# Side-chain edits in a nanobody directed against a DUF1491 family protein

The surface covered by the nanobody was an N-terminal helix of the target, a DUF1491 family protein from Rhodobacterales, together with the neighbouring strand and loops. Structures and binding outcomes were all predicted from models of the complex, and none was measured.

Target sequence: MARLTARFWVDAYIARLSQHGIPAFVVSHGDDTSGAVLIKLSTLDGQAALFHRSFDLDTGAQRWTEMSCGTDREVDESIMRQRSFDPDLWVIEVEDKHGRHLLDEEGLA

Starting nanobody: QVQLVESGGGLVQAGGSLRLSCAASGFTGSINSMHWYRQAPGKEREWVAAISMGDGLTHYADSVKGRFTISRDNAKNTVYLQMNSLKPEDTAVYYCNVVEQSRSGRFYVYWGQGTQVTVSA

A model of the two together, with the target as the first chain:
Amino acid sequence: MARLTARFWVDAYIARLSQHGIPAFVVSHGDDTSGAVLIKLSTLDGQAALFHRSFDLDTGAQRWTEMSCGTDREVDESIMRQRSFDPDLWVIEVEDKHGRHLLDEEGLA
Amino acid sequence: QVQLVESGGGLVQAGGSLRLSCAASGFTGSINSMHWYRQAPGKEREWVAAISMGDGLTHYADSVKGRFTISRDNAKNTVYLQMNSLKPEDTAVYYCNVVEQSRSGRFYVYWGQGTQVTVSA
């Protein structure tokens, strides 16, 4: 898939989640064109994980990796720190008790 | 109530053209972008193209780039997909899609009912 603007990527990701019945919420609206995106996955048991894109030296492509996990509060504190450094940041919260974030599927780079 | 209505599908021979339309109505907020997806039998729904309703910026999947053109008519709240040089692998149901972000931060996802495109060899 061609590289999307941040807004088009977020729209496509939300549409994918919706097709699987997985709700999502905006925590922070980032820059539409080039804003970085963080995904908070809440498993609805007081636990969460935070994902970001990182560069994969083996493939030369970006991939989604877990940058932190813990209690919902600990992940929110991590998000606050990231937002304080980067005001253009998108933060999307995804809620699924089975941990389905769907970031690993092809078609959304 | 929100409605997305696709039209313009049909049967066409390979190399032919079709123009799809998606008319949007019933939104209370602004529509930021409109998207086309397609779904072939036995496959997952695949993103095809998008256009920003504000600035008209467009993006295309690699499989259709150079053959398909997305456009908009903001006066009619309608987007179009001009499909040229059609191939049998373009055969699918084509869906219009909008993701609305409410003031509360909730996302609402809307799909049309789809329009069938069939490309015969």

Numbering is sequential along each chain, not by an antibody scheme, and residues are the nanobody's unless assigned to the target. At the start, CDR1 and CDR2 gathered around target Phe8, while CDR3 lay between the helix and the strand bearing target Val26. Each variant was compared with its parent, the best design up to that point.

## N32D, R106G and F107H

With these edits, predicted recognition of the target deteriorated sharply, and no reliable pose emerged. In the parent, Asn32 of CDR1 lay against target Arg7 and Arg106 of CDR3 against target Phe25. Phe107 covered a hydrophobic patch including target Val10, Ile14, Val26 and Ile92, which the more polar histidine may have suited poorly.

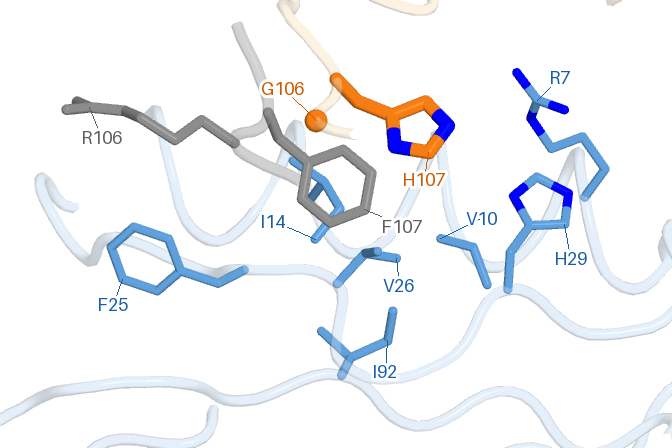
F107H and R106G on the parent's pose near target Ile14, Phe25 and Val26, with old side chains gray, new ones orange and target residues blue. These views use one predicted model apiece and draw its polar contacts as dashes; the text counts only contacts that most of the models share.

## F107Y and V109K

Predicted binding strength for this CDR3 variant seemed far lower than for the parent. The complex could not be modelled with confidence. Tyrosine added a hydroxyl to the ring in the hydrophobic patch, and lysine put a long, charged chain where Val109 had met target Ala15 and Ser18. Either could have disrupted packing.

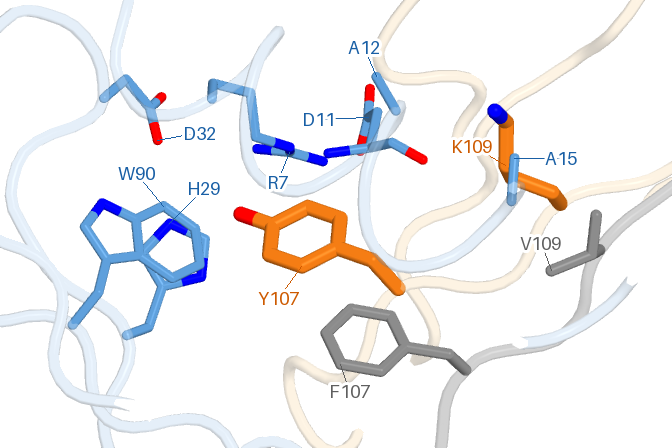
F107Y and V109K on the parent's pose, with target Asp11, Ala15 and Trp90.

## S52N, M53L and V109T

The variant's modelled binding greatly underperformed the parent's, leaving its placement uncertain. In CDR2, Ser52 had touched target Phe8, whereas Met53 had no lasting contact. Threonine kept the shape of Val109 but replaced a methyl with a hydroxyl, possibly a liability beside target Ala15.

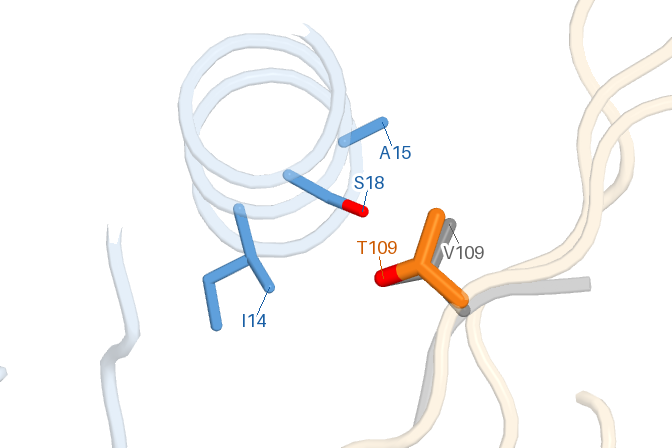
V109T beside target Ile14, Ala15 and Ser18.

## T58D and G105T

For this variant, predicted affinity declined steeply, and no dependable pose was found. Thr58 of CDR2 had only grazed target Phe8, but Gly105 of CDR3 had formed a backbone-to-backbone hydrogen bond with target Val26. A β-branched threonine may have disfavoured the conformation that bond required.

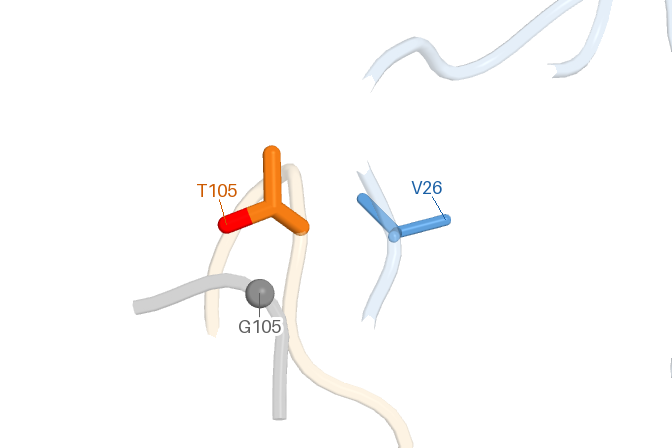
G105T on the parent's pose, next to target Val26.

## T58A and Q101E

Once these edits were made, predicted recognition improved, and both were carried forward. Ala58 gave up the marginal contact with target Phe8. In CDR3, Glu101 preserved the glutamine's packing on target Val26 and hydrogen bond to target His29, and also packed against that histidine. A carboxylate is a good partner for an imidazole, a plausible but untested source of the gain.

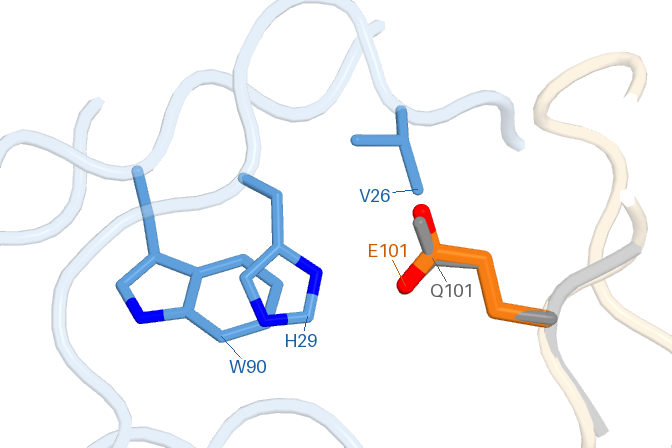
Q101E with target Val26, His29 and Trp90.

## G54I and D55E

Binding strength for this CDR2 variant was computed to be lower than for the parent. Neither position had made steady contact, and afterwards only Glu55 brushed target Thr5. In CDR1, His35 lost its hold on target Phe8 and Asp11, while Ser33 took over the hydrogen bond to the latter. The cost may therefore have been indirect.

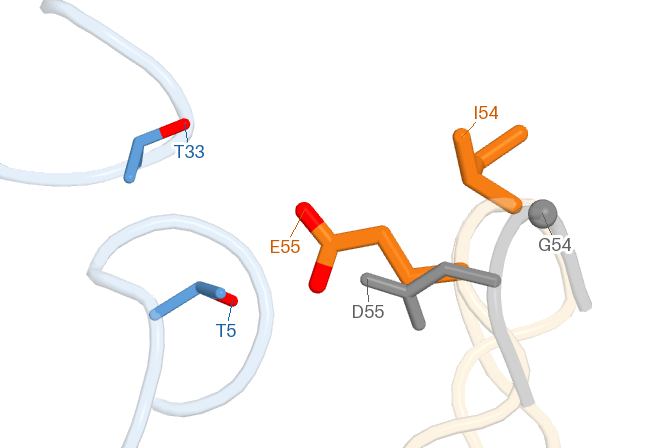
G54I and D55E near target Thr5 and Thr33, with the parent laid onto the new pose.

## S33G, V99I and F107D

This variant's predicted binding fell far short of the parent's, with no trustworthy pose. Glycine removed the Ser33 side chain from target Phe8, and isoleucine enlarged Val99 of CDR3 against target Asp11 and Ile14. Aspartate at 107 would have put a charge into the hydrophobic patch, probably the harshest change.

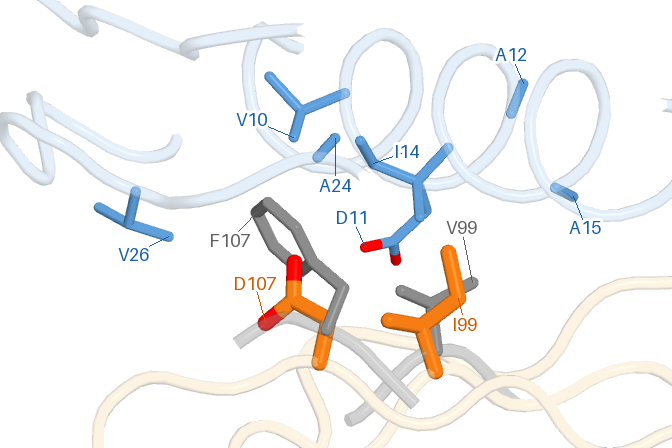
F107D and V99I on the parent's pose, among target Val10, Asp11, Ile14 and Val26.

## S33R, S52N and F107N

Here the computed affinity dropped heavily, and the binding geometry was unresolved. Both serines had rested on target Phe8, where larger replacements may have been crowded. Asparagine, although uncharged, offered little of the nonpolar surface that Phe107 had supplied.

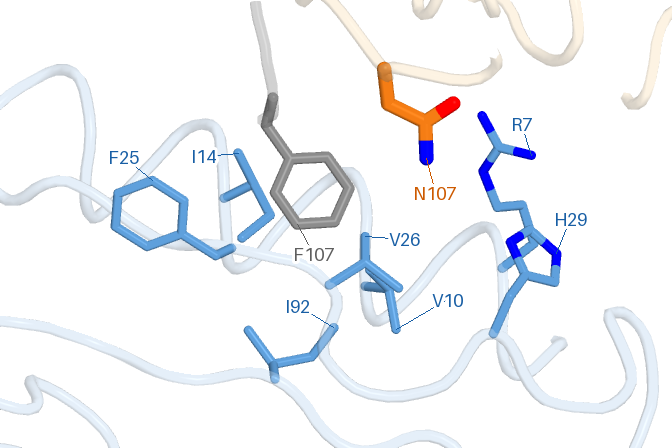
F107N on the parent's pose, facing target Val10, Ile14 and Val26.

## N32F, A50I and S52Y

With these larger side chains, predicted recognition deteriorated greatly. Phe32 lay on target Asp11 and Trp90 instead of Arg7, and Ile50 of CDR2 touched target Phe8 and Asp11. Tyr52 packed on target Arg7 and hydrogen-bonded to the backbone there and at Phe8, while Asp55 gained a salt bridge to that arginine. However, Ser33 and His35 both left target Phe8, suggesting that the bulk disturbed the fit around its ring.

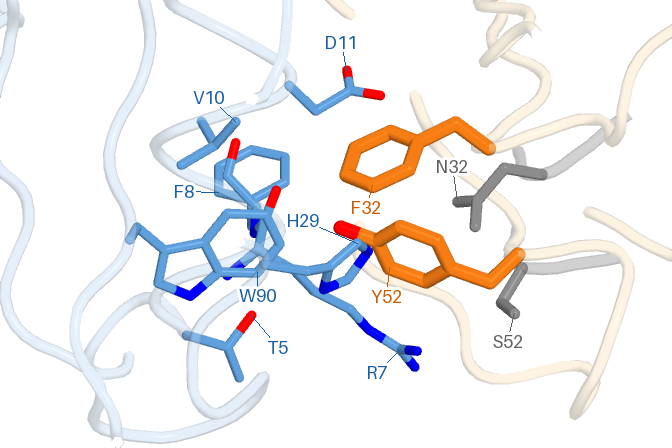
N32F and S52Y near target Arg7, Phe8, Asp11 and Trp90, with the parent laid onto the new pose.

## G105E, R106L and F107L

Modelled binding strength for this CDR3 variant seemed much lower than for the parent, and no pose was convincing. Arg106 had no persistent contact in this parent. Likelier causes were the loss of the flexible glycine bonded to target Val26 and the loss of the aromatic ring at 107.

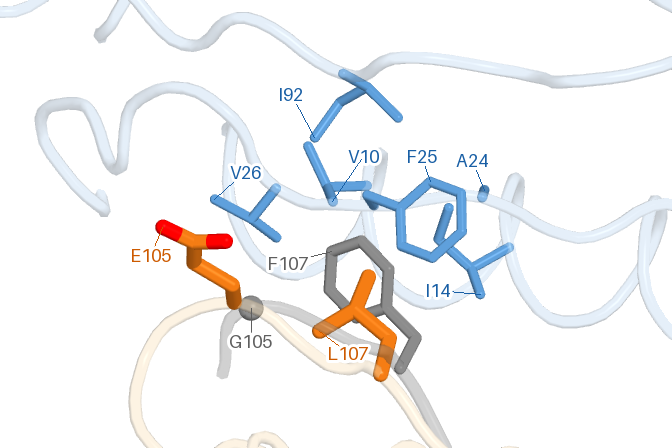
F107L and G105E with target Ile14, Phe25 and Val26.

## S52D and D55E

The variant's computed binding underperformed the parent's by a wide margin. Asp52 lost the serine's contact with target Phe8, and Glu55 found no partner. An acid drawn towards an interface without a counter-charge can be costly to desolvate, although the contacts hardly explained so large a loss.

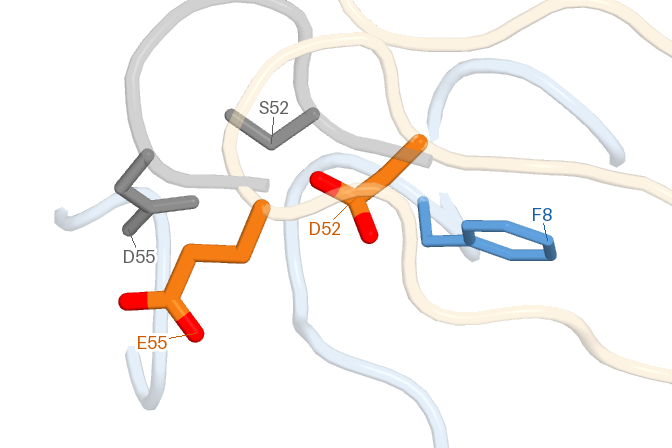
S52D and D55E with target Phe8.

## S33R, A50K and E101A

For this variant, predicted affinity declined severely, and the nanobody could not be placed reliably. Long, cationic chains replaced small residues on target Phe8, where they may have been crowded or repelled by target Arg7. Alanine also removed the group that had hydrogen-bonded to target His29.

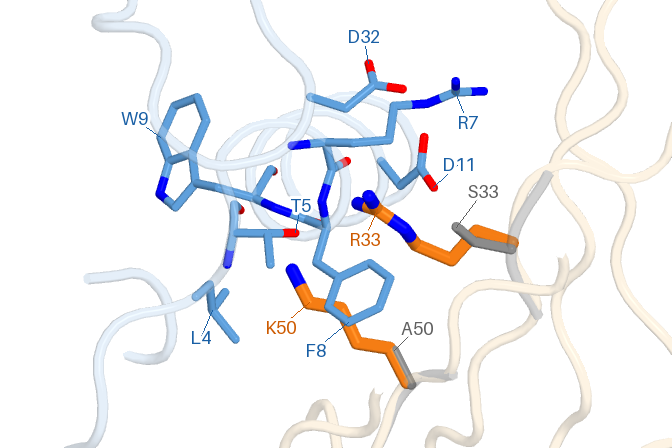
S33R and A50K on the parent's pose, around target Arg7, Phe8 and Asp11.

## S30R, S52D and G54I

When these edits were combined, predicted recognition improved, and the variant became the parent. The pose shifted, and Asp52 formed a salt bridge with target Arg7 while still packing on target Phe8. Ile54 grazed that arginine, and Arg30 of CDR1 brought a like charge near it. Asn32 and Ser33 replaced His35 as hydrogen-bond partners of target Asp11. Since S52D and G54I had each appeared in poorer variants, the gain seemed to depend on context, perhaps on the aspartate reaching a counter-charge.

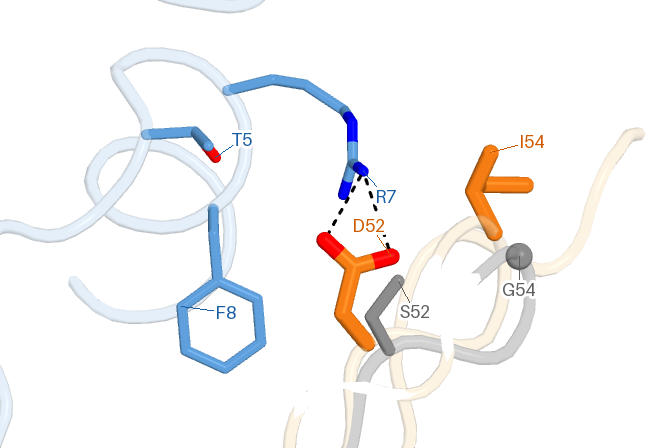
S52D and G54I near target Thr5, Arg7 and Phe8, with the parent laid onto the new pose.

## G29D, D55E and F107L

Predicted binding strength for this variant appeared lower than for the parent. Asp29 of CDR1 made no steady contact, and Glu55 only skimmed target Thr5 and Arg7, against which Ile54 now packed in place of Asn32. Leu107 retained target Ile14 and Val26 but lost Val10 and Trp90, suggesting that leucine was too small to span the patch.

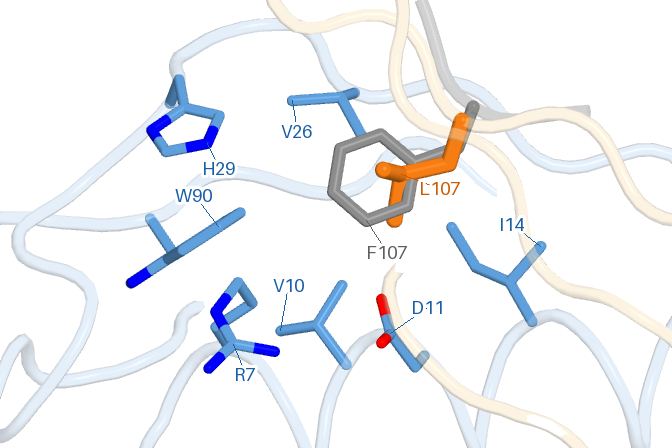
F107L with target Val10, Ile14, Val26 and Trp90.

## D52S, I54V and R106V

In the models, this variant's binding greatly underperformed the parent's. Ser52 stayed on target Phe8 but could not form the salt bridge to target Arg7, from which Asn32 also withdrew. Val54 and Val106 replaced residues with only glancing contacts, making the lost ion pair the likeliest cause.

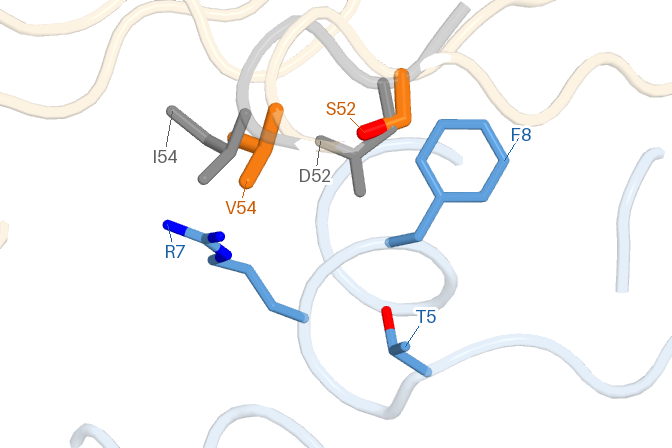
D52S and I54V beside target Thr5, Arg7 and Phe8.

## G29D, A50D and E100L

For this variant, predicted affinity improved, and all three edits were retained. Asp50 packed on target Phe8 as alanine had, while Asp29 and Leu100 of CDR3 made no steady contact. Elsewhere, His35 gained packing on target Asp11 and Ala15, and framework Tyr37 hydrogen-bonded to the backbone of target Arg16. The nanobody may have seated better along the helix, though the edited residues' own contacts did not show why.

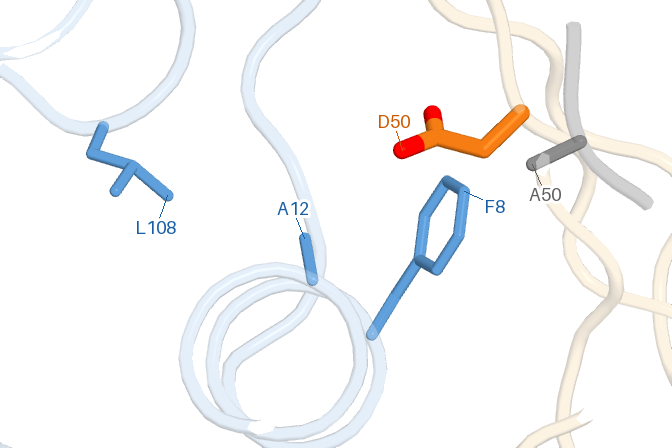
A50D with target Phe8, Ala12 and Leu108.

## D50A, L57T and F107L

After these edits, predicted recognition deteriorated sharply. Ala50 still touched target Phe8, but Thr57 of CDR2 lost the leucine's packing on target Leu4 and Phe8. Leu107 again failed to reach target Val10 and Trp90. His35 also left the helix and Asn32 left target Arg7, so the loss was probably spread across the interface.

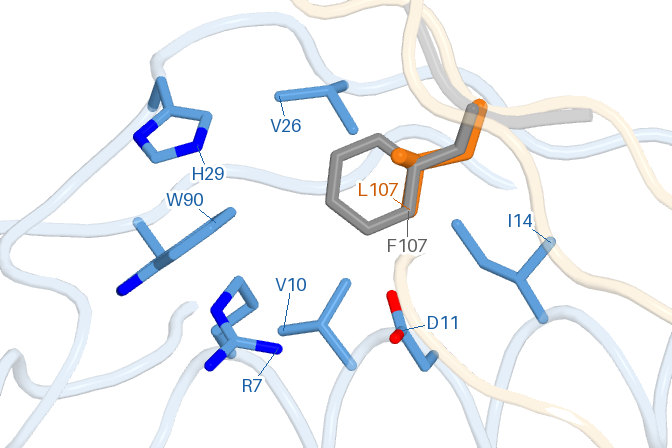
F107L among target Val10, Ile14, Val26 and Trp90.

## I54V and H59Q

Computed binding strength for this CDR2 variant seemed about level with the parent's, and the parent was kept. Val54 grazed target Arg7 as isoleucine had. Gln59 kept target Leu4 but lost the histidine's contacts with target Met1, Phe8 and Gly107, and Leu57 also left that phenylalanine. A new salt bridge from Arg30 to target Asp32 may have compensated.

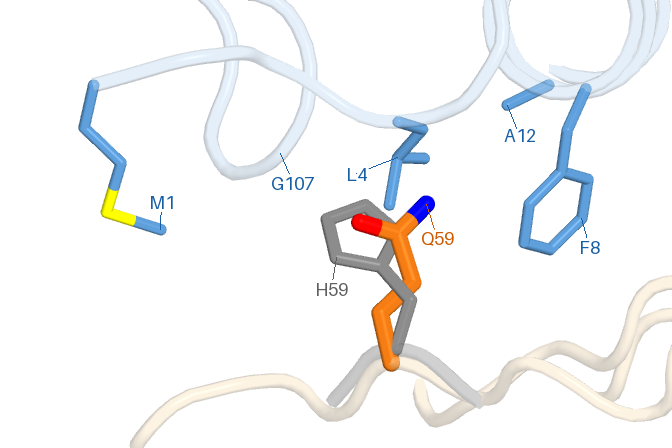
H59Q with target Met1, Leu4, Phe8 and Gly107.

## The resulting design

The best design carried G29D, S30R, A50D, S52D, G54I, T58A, E100L and Q101E. It was predicted to bind far better than the starting nanobody, with a confidently modelled interface.

Final nanobody: QVQLVESGGGLVQAGGSLRLSCAASGFTDRINSMHWYRQAPGKEREWVADIDMIDGLAHYADSVKGRFTISRDNAKNTVYLQMNSLKPEDTAVYYCNVVLESRSGRFYVYWGQGTQVTVSA

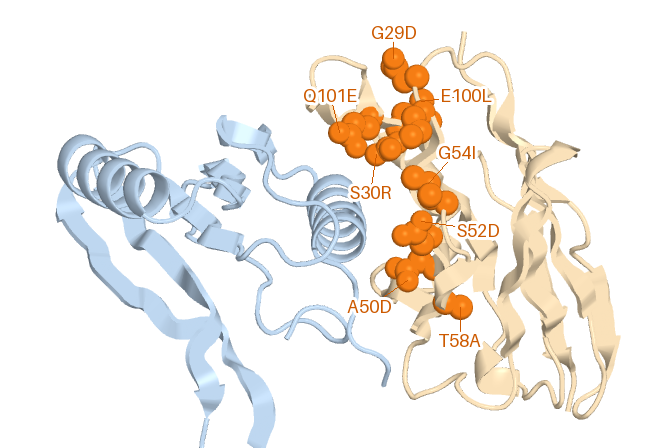
The final complex, with the target pale blue, the nanobody pale orange and side chains that differ from the start as orange spheres.

## What the predictions favoured

Because edits always came in groups, preferences at single positions remain inferences. The predictions favoured phenylalanine at 107, spanning target Val10, Ile14, Val26 and Trp90. Every variant replacing it fared worse, even with leucine or tyrosine. They also favoured keeping Gly105, the compact Val99 and Val109 against the helix, and a hydrogen-bonding glutamate at 101 opposite target His29.

Target Phe8 was best surrounded by short side chains at 33, 50 and 52, with Leu57 alongside. Aspartate suited position 52 when it paired with target Arg7, and polar Asn32 and Ser33 supplied hydrogen bonds to target Asp11. His35 and framework Tyr37, Arg45, Trp47 and Trp111 extended the final interface along the helix to target Gln19, while positions 54 and 59 appeared to tolerate modest changes.

The predictions argued against bulky or cationic residues crowding target Phe8, polar or smaller residues in the hydrophobic patch, and lengthening Asp55 to glutamate, which appeared only in poorer variants.